Target, a PRD domain-containing protein from Corynebacterium (possibly a single domain of it): MMDALLTELNRSDLAVVDAPALTHQLQTLPQKRRPAAPVRDVSSWFPTEYRVAQRLIAHHLRNADPNLVALHLVAASVVGGTVADAHLMAAELDHITRLLPVQMGMKFLTHVRLFLTRVLGGQQLDTGLSTVRASLVTNHPEAMQVGRNIAHLVADDLGVDITEDEETFLALHAARLLDH

Starting design, a 69-residue minibinder: SRAGREALKEALLEAAKKELGEAILKELKKAEKRLKKGEDSKKVWNEFFEAADDAFDDFYKRTAEIYRL

Folding the sequences together gives this model.
Amino acid sequence: MMDALLTELNRSDLAVVDAPALTHQLQTLPQKRRPAAPVRDVSSWFPTEYRVAQRLIAHHLRNADPNLVALHLVAASVVGGTVADAHLMAAELDHITRLLPVQMGMKFLTHVRLFLTRVLGGQQLDTGLSTVRASLVTNHPEAMQVGRNIAHLVADDLGVDITEDEETFLALHAARLLDH
Amino acid sequence: SRAGREALKEALLEAAKKELGEAILKELKKAEKRLKKGEDSKKVWNEFFEAADDAFDDFYKRTAEIYRL
């Protein structure tokens, strides 16, 4: 099982915190029927993890729910993360896409996932980007506002403070999204 | 050891975060110099945002490698 997991992770360029722990968790999943409420948009928000889940199920995890396997893969990418953290990430991605003025492209999705991973893992960026922020306020105020709106939404939803540097990174990614 | 590997991973991740911030600040300084020389504002800012995005892509690839150690 672990060798198959490592093979598929490497094939898809996925990084996980603790592959032995993930292997154990996947091997102890319920092999039957399913939860009352499906997780919506797992394959939309986590397409790589969903594809890895499907490959693992085909040969090693028969009768496992691919949505649940994918969420365990997502959780393993968050330091100390759980399936509950992966559910929170999916909910936040759904909320964020609704407040954007344009459709979220795959590159922006990747950056927002990485932001959410840092928030949930207690590893927020706080490295002193005030000069970059000031430039964004002057030269791309719409992008800066998108970054603030995302940060405020996540702060309200998760009950955490979001650093100014994280707002600045979100705004940098939003500038690319808006100027697309 | 396991504890030594985890300490190394944490140190490498912190270095990668610092290098990302430095790379973006360097690109901002380059953009500001180009604007001072009178280059077109739209072009300069688009290229800065692209360079910042590339720096983040490199950071992501490095963190993926570090997690696999």
């Amino acid at each position: 099982m672990m060798d198959a997991l490592l093979t598929e992770l490497n094939r898809s360029d996925l990084a996980v915190v603790d592959a032995p722990a993930l292997t154990h968790q996947l091997q102890t999943l319920p092999q039957k029927r399913r939860p009352a409420a499906p997780v919506r948009d797992v394959s939309s928000w986590f397409p790589t993890e969903y594809r890895v889940a499907q490959r693992l199920i085909a040969h090693h995890l028969r009768n496992a729910d691919p949505n649940l396997v994918a969420l365990h893969l997502v959780a393993a990418s968050v330091v100390g993360g759980t399936v509950a953290d992966a559910h929170l990430m999916a909910a936040e991605l759904d909320h964020i896409t609704r407040l954007l003025p344009v459709q979220m492209g795959m590159k922006f999705l990747t950056h927002v996932r990485l932001f959410l991973t840092r928030v949930l893992g207690g590893q927020q960026l706080d490295t002193g980007l005030s000069t970059v922020r000031a430039s964004l306020v002057t030269n791309h105020p719409e992008a800066m506002q998108v970054g603030r709106n995302i940060a405020h939404l996540v702060a309200d939803d998760l009950g955490v403070d979001i650093t100014e540097d994280e707002e600045t990174f979100l705004a940098l990614h939003a500038a690319r999204l808006l100027d697309h | 050891s396991r504890a030594g590997r985890e300490a190394l991973k944490e140190a490498l991740l912190e270095a990668a975060k610092k290098e990302l911030g430095e790379a973006i600040l360097k690109e901002l300084k380059k953009a500001e110099k180009r604007l001072k020389k009178g280059e077109d504002s739209k072009k300069v800012w688009n290229e800065f945002f692209e360079a910042a995005d590339d720096a983040f892509d490199d950071f992501y690839k490095r963190t993926a490698e570090i997690y696999r150690l």

The site is mostly helical. On the target, Val132, Leu136, Phe169 and Leu172 offer a hydrophobic surface, while Lys107, His111, Arg118, His173 and Arg176 supply polar and basic groups. The starting binder engages mainly through its second helix: Phe48 and Phe49 cover target Leu172, Asp53 and Asp57 form salt bridges, and Tyr67 reaches the target loop at Ala15 to Val17. All structures here are predicted, and every outcome is computed from them rather than measured.

Each step mutates the reference, meaning the best design so far, and is compared with it.

## Step 1: Positions 45, 48 and 57

Trp45Thr, Phe48Ile and Asp57Arg give a predicted loss, and the starting design remains the reference. The variant cannot be placed reliably. Smaller side chains probably weaken the packing of binder Trp45 on target Ser135 and Asn139, and of Phe48 on target Leu172. Arg57 also puts a positive charge where aspartate pairs with target Lys107.

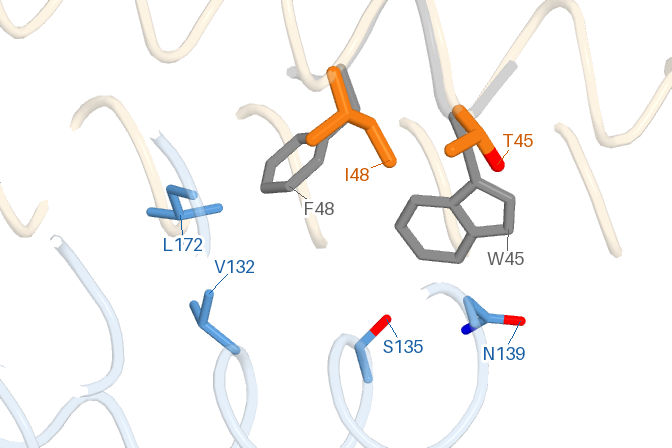
Trp45Thr and Phe48Ile overlaid on the earlier pose, with old side chains gray, new ones orange, and target Val132, Ser135, Asn139 and Leu172 blue. These views use one predicted model apiece and draw its polar contacts as dashes; the text follows the consensus of the predictions, so the two can differ.

## Step 2: Positions 25, 53 and 60

With Leu25Ile, Asp53Glu and Tyr60Asp, predicted affinity increases greatly, and this design becomes the reference. Binder Glu53, one methylene longer than aspartate, keeps the salt bridge to target Arg176, loses that to Lys107 and adds a hydrogen bond to His111. Ile25 settles against target Leu129, and Asp60 maintains contact with target Leu114. The whole binder shifts as well, so no single mutation can take the credit.

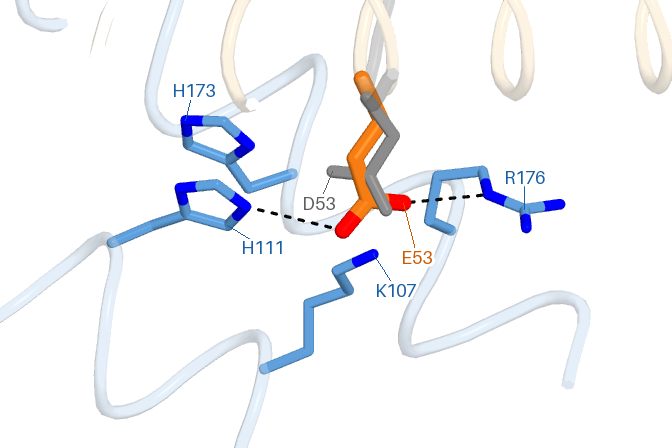
Asp53Glu among target Lys107, His111, His173 and Arg176.

## Step 3: Positions 49 and 67

Phe49Asp with Tyr67Arg is computed to be highly unfavorable, and no dependable pose emerges. In the reference, binder Phe49 nestles among target Leu136, His140, Leu172, Ala175 and Arg176, while Tyr67 meets target Val79. A short carboxylate is costly to bury and probably a poor substitute for the Phe49 ring.

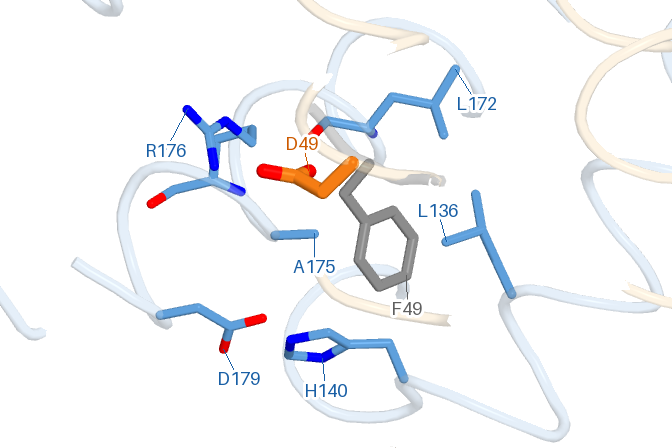
Phe49Asp overlaid on the earlier pose, near target Leu136, His140, Leu172 and Arg176.

## Step 4: Positions 14, 28 and 52

A large predicted loss follows Glu14Lys, Leu28Pro and Ala52Trp. The binder adopts a different pose: position 28 leaves target Thr131, Val132 and Ser135 for Leu129, Phe169 and Leu172, and Lys14 finds no lasting partner. Proline may distort the first helix, and tryptophan may crowd the spot where binder Ala52 meets target Leu172.

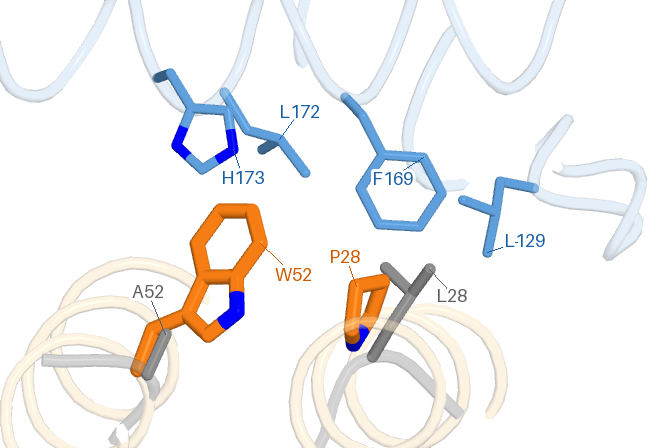
Leu28Pro and Ala52Trp near target Leu129, Phe169, Leu172 and His173, with the old binder overlaid on the new pose.

## Step 5: Positions 49 and 53

Predicted affinity decreases with Phe49Trp and Glu53Leu. Binder Trp49 keeps most of the phenylalanine's packing. Leu53 rests against target His173 and Arg176 but cannot form the salt bridge to Arg176 or the hydrogen bond to His111, which is plausibly the greater cost.

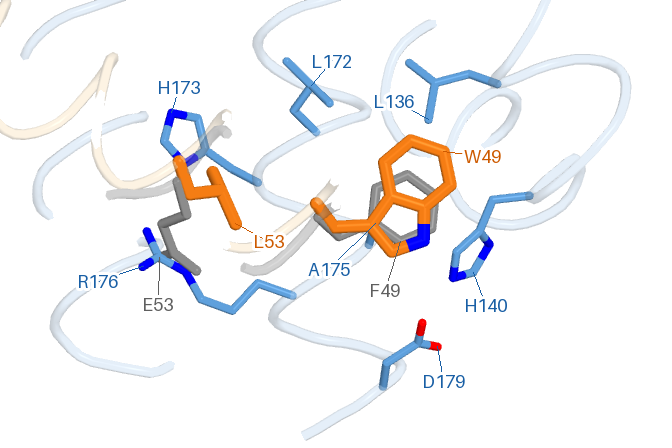
Phe49Trp and Glu53Leu with target Leu136, His140, Leu172, His173 and Arg176.

## Step 6: Positions 59 and 68

Phe59Gln and Arg68His produce a large predicted loss. Binder position 59 gives up its glancing contact with target Arg118 and Leu125. His68 lies against target Ala15 and Val16, without arginine's salt bridge and backbone hydrogen bond to target Asp13. Binder Glu53 also loses its hydrogen bond to target His111, suggesting that the disturbance spreads.

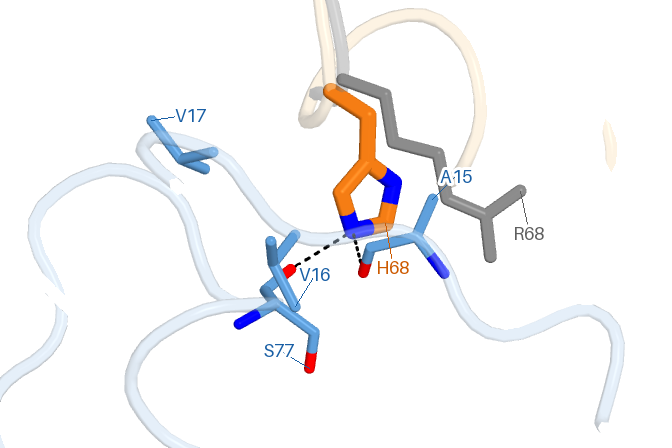
Arg68His near target Ala15, Val16, Val17 and Ser77, with the old binder overlaid on the new pose.

## Step 7: Positions 24, 45 and 52

The combination of Ile24Tyr, Trp45Leu and Ala52Leu is computed to be strongly unfavorable, leaving the pose uncertain. In the reference, binder Ile24 and Ala52 both touch target Leu172, so enlarging both may overfill the space. Leu45 also offers less surface to target Asn139.

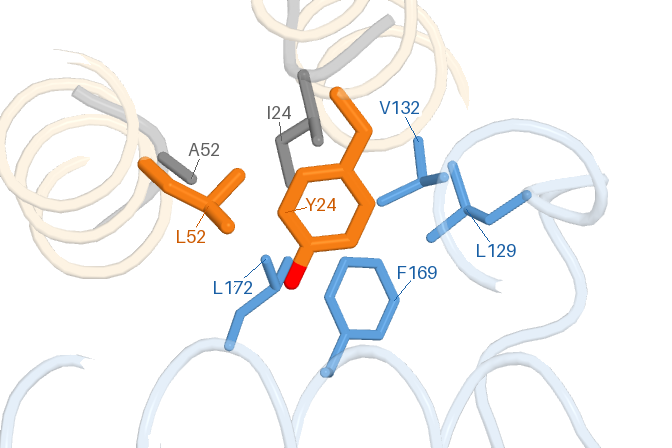
Ile24Tyr and Ala52Leu overlaid on the earlier pose, near target Leu129, Val132, Phe169 and Leu172.

## Step 8: Positions 24, 50 and 52

With Ile24His, Glu50Thr and Ala52Gly, predicted affinity decreases sharply, again without a reliable pose. Histidine probably suits target Val132, Phe169 and Leu172 less well than isoleucine does, while glycine removes a packing methyl group and tends to weaken helices. Binder Glu50's contact with target Arg176 may also be missed.

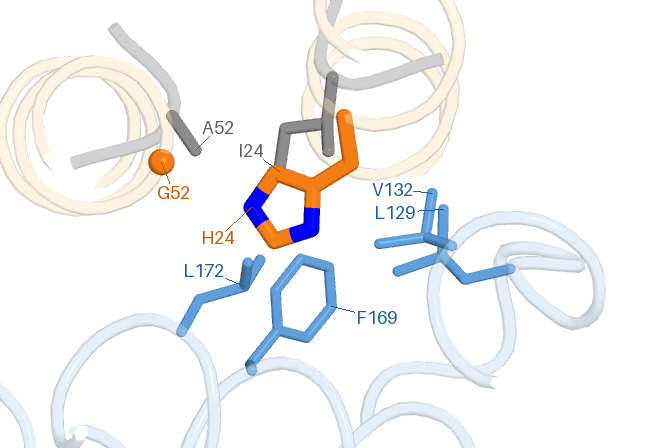
Ile24His and Ala52Gly overlaid on the earlier pose, near target Leu129, Val132, Phe169 and Leu172.

## Step 9: Positions 48 and 53

Phe48Asn and Glu53Leu bring a large predicted loss. Binder position 48 lets go of target Leu172, Leu53 again lacks glutamate's polar bonds, and Phe49 slips off target Leu136 and His140. The loss exceeds that of step 5, which shares Glu53Leu, suggesting that Phe48 helps seat its aromatic neighbor.

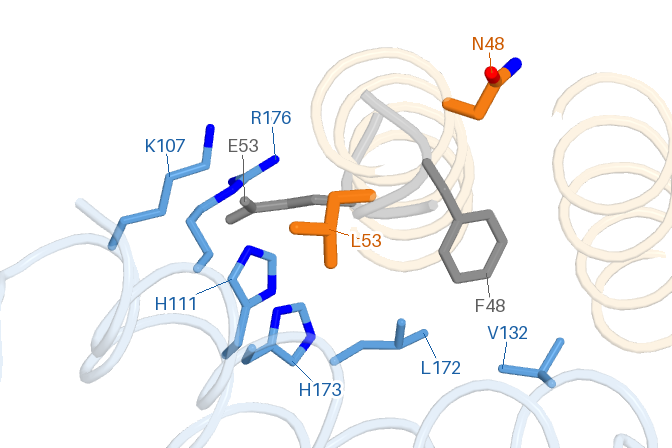
Glu53Leu and Phe48Asn with target His111, Val132, Leu172, His173 and Arg176.

## Step 10: Positions 21, 46 and 68

Gly21Gln, Asn46Trp and Arg68His leave predicted affinity about unchanged, so the step 2 design remains the reference. Binder Gln21 hydrogen-bonds to the target backbone at Thr127 and Gly128, and Trp46 meets target Asp179 and His180. These additions may offset the lost bonds to target Asp13 and Gln123. Arg68His is tolerated here, which casts some suspicion on Phe59Gln in step 6.

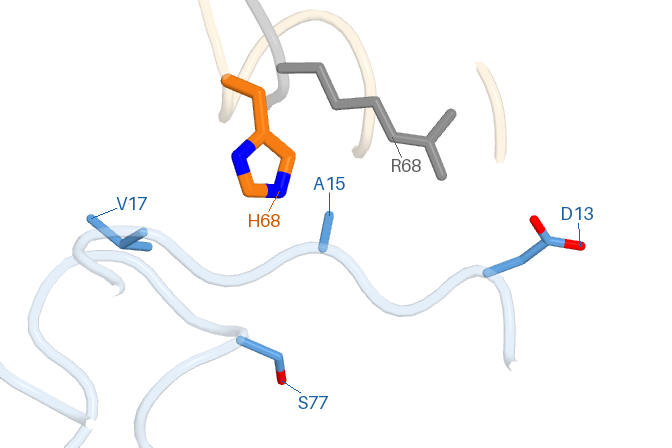
Arg68His with target Asp13, Ala15, Val17 and Ser77.

## Step 11: Positions 56 and 57

Phe56Glu and Asp57Leu give a large predicted gain, and both are carried into a new reference. Where binder Phe56 only packs against target His111 and His173, Glu56 hydrogen-bonds to both and forms a salt bridge with target Arg118. Leu57 trades aspartate's salt bridge to target Lys107 for packing on His111. In effect the acid moves one position along, into apparently complementary surroundings, although the two contributions are not separated.

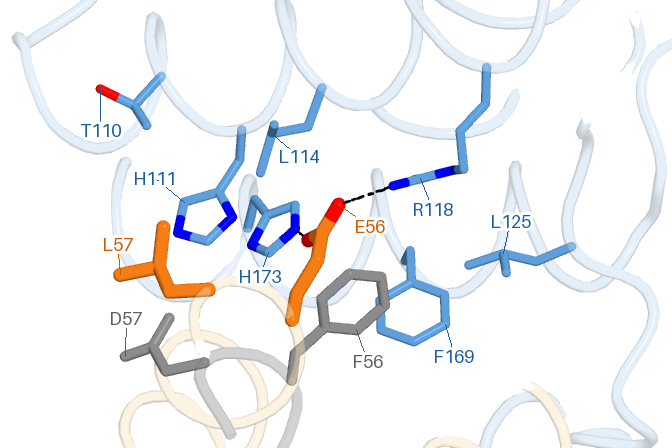
Phe56Glu and Asp57Leu with target His111, Leu114, Arg118, Phe169 and His173.

## Step 12: Positions 24, 28 and 67

Together, Ile24Val, Leu28Phe and Tyr67Asn are computed to be roughly neutral and are not kept. Binder Val24 still touches target Phe169, Phe28 still covers target Val132 and Ser135, and Asn67 retains target Val17. The first helix seems to accept this exchange of hydrophobic bulk.

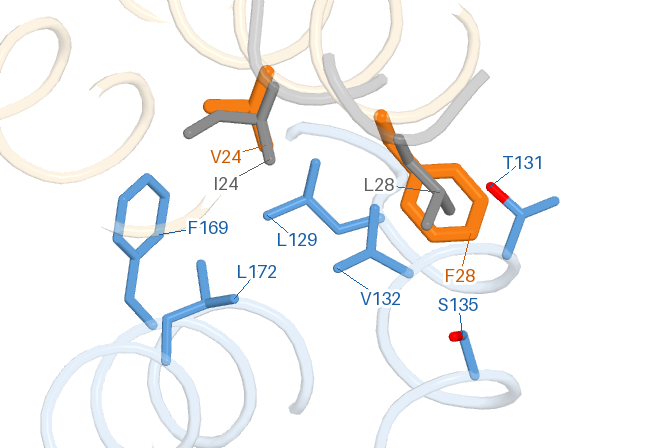
Ile24Val and Leu28Phe with target Leu129, Thr131, Val132, Ser135 and Phe169.

## Step 13: Positions 53, 67 and 68

Predicted affinity decreases steeply with Glu53Val, Tyr67Lys and Arg68Tyr. Binder Val53 cannot pair with the charge of target Arg176. Lys67 moves to target Val79, while Tyr68 takes over target Val16 and Val17. New salt bridges from binder Glu50 and Asp60, to target Arg176 and Arg118 respectively, apparently fail to compensate.

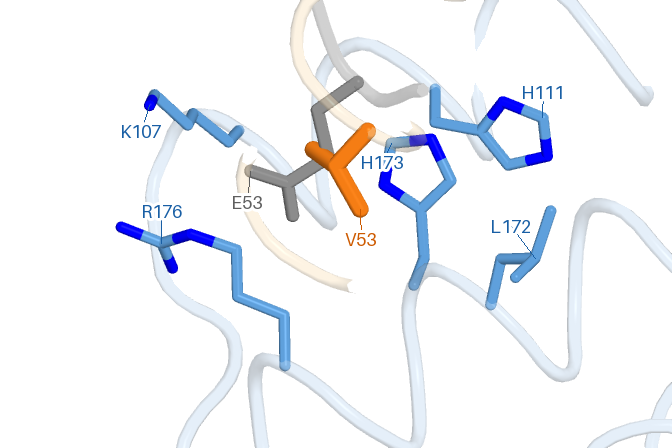
Glu53Val with target Lys107, His111, Leu172, His173 and Arg176.

## Step 14: Positions 24 and 57

Ile24Val and Leu57Asp cause a large predicted loss. Binder Asp57 regains its salt bridge to target Lys107, but in a different pose, with position 24 displaced from target Val132 and Phe169 to His111. Because Val24 is tolerated in step 12, losing Leu57 is the likelier cause, though Phe28 may compensate for valine in that step.

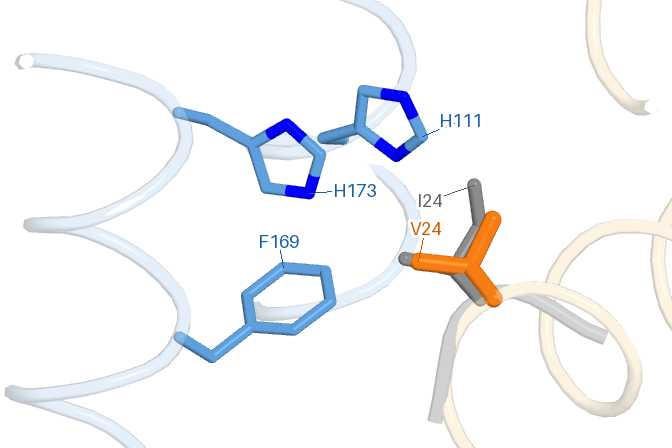
Ile24Val near target His111, Phe169 and His173, with the old binder overlaid on the new pose.

## Step 15: Positions 20, 32 and 53

Leu20Glu, Glu32Tyr and Glu53Ile are jointly computed to be very unfavorable, and the variant has no trustworthy pose. Likely costs are a charge where binder Leu20 meets target Leu125 and Phe169, and removal of the salt bridge to target Arg176. Binder Glu32 has no consistent target contact to lose.

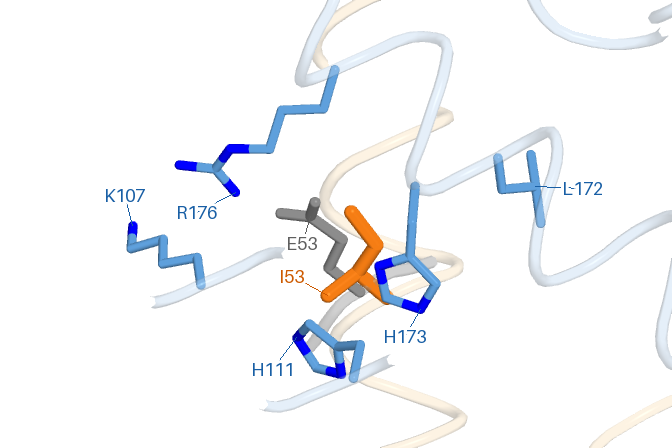
Glu53Ile with target Lys107, His111, Leu172, His173 and Arg176.

## Step 16: Positions 45, 49 and 56

Predicted affinity holds about level with Trp45Met, Phe49Tyr and Glu56Leu, and the reference stands. Binder Met45 keeps contact with target Asn139, and Tyr49 preserves most of the aromatic packing. Leu56 touches target Phe169 but loses all of glutamate's polar bonds. The contacts do not readily explain this tolerance, which cautions against crediting Glu56 alone in step 11.

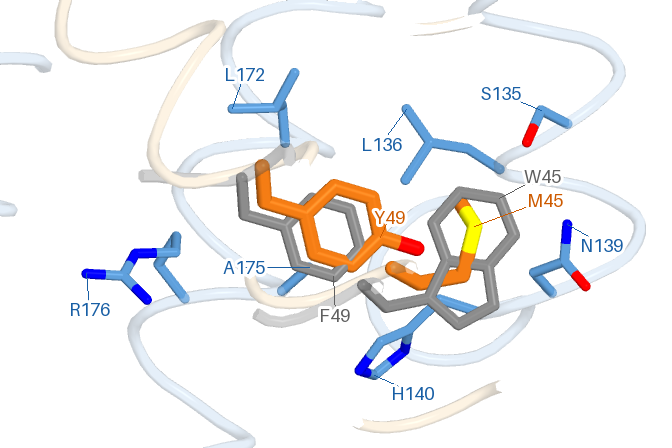
Phe49Tyr and Trp45Met with target Leu136, Asn139, His140, Leu172 and Arg176.

## Step 17: Positions 57 and 68

Leu57Tyr and Arg68Gln lead to a large predicted loss. Binder position 57 exchanges packing on target His111 for a hydrogen bond to target Asp13, and position 68 switches its backbone partner from target Leu14 to Val17. As in step 14, the result fits a useful role for Leu57 without isolating it.

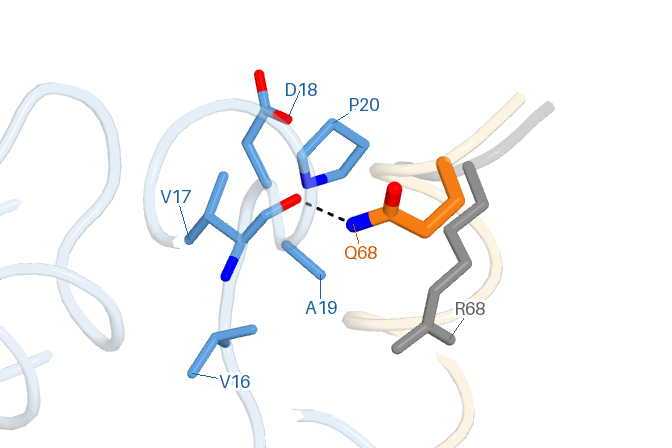
Arg68Gln near target Val16, Val17 and Asp18, with the old binder overlaid on the new pose.

## Step 18: Positions 24, 56 and 60

With Ile24Val, Glu56Tyr and Asp60Ala, predicted affinity decreases greatly. The pose shifts, and binder Tyr56 lies against target Thr110 and Leu114 without glutamate's polar bonds. Ala60 loses target Leu114, and Val24 loses target Val132. Since Leu56 is tolerated, tyrosine's bulk or the lost packing may matter more than the missing charge at 56.

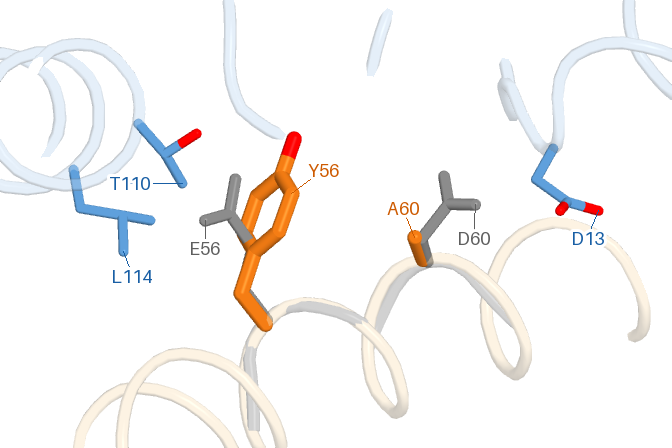
Glu56Tyr and Asp60Ala near target Asp13, Thr110 and Leu114, with the old binder overlaid on the new pose.

## The final design and what the target wants

The best design is that of step 11. It carries Leu25Ile, Asp53Glu, Phe56Glu, Asp57Leu and Tyr60Asp, with a confidently modelled interface and a large predicted gain over the start.

Final sequence: SRAGREALKEALLEAAKKELGEAIIKELKKAEKRLKKGEDSKKVWNEFFEAAEDAELDFDKRTAEIYRL

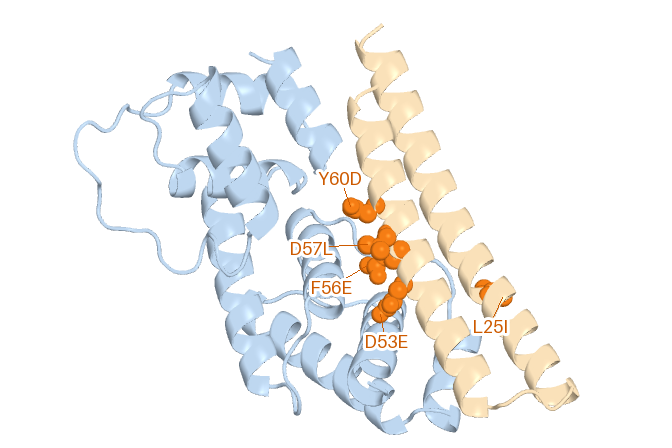
The final complex, with the target pale blue, the binder pale orange, and side chains that differ from the start as orange spheres.

Because mutations always come in groups, the preferences of single positions are inferences. The predictions favor hydrophobic side chains at binder positions 20, 24 and 28, facing target Leu125, Val132 and Phe169. Around target Leu172, they favor binder Phe48, an aromatic ring at 49 and a small alanine at 52.

On the polar side, the predictions favor binder Glu53 paired with target Arg176, and binder Leu57 against target His111. Glutamate at 56 complements target His111, Arg118 and His173, although leucine can be accommodated. Binder Phe59 and Asp60 are best retained, while tolerance at 45, 67 and 68 varies with the accompanying mutations.

The predictions disfavor charged or polar groups on the hydrophobic face, proline or glycine at helical packing positions, extra bulk at 52, and aliphatic replacements for Glu53. A salt bridge is not in itself a sign of improvement: in both comparisons of aspartate with leucine at 57, the design that forgoes the bridge to target Lys107 has much higher predicted affinity.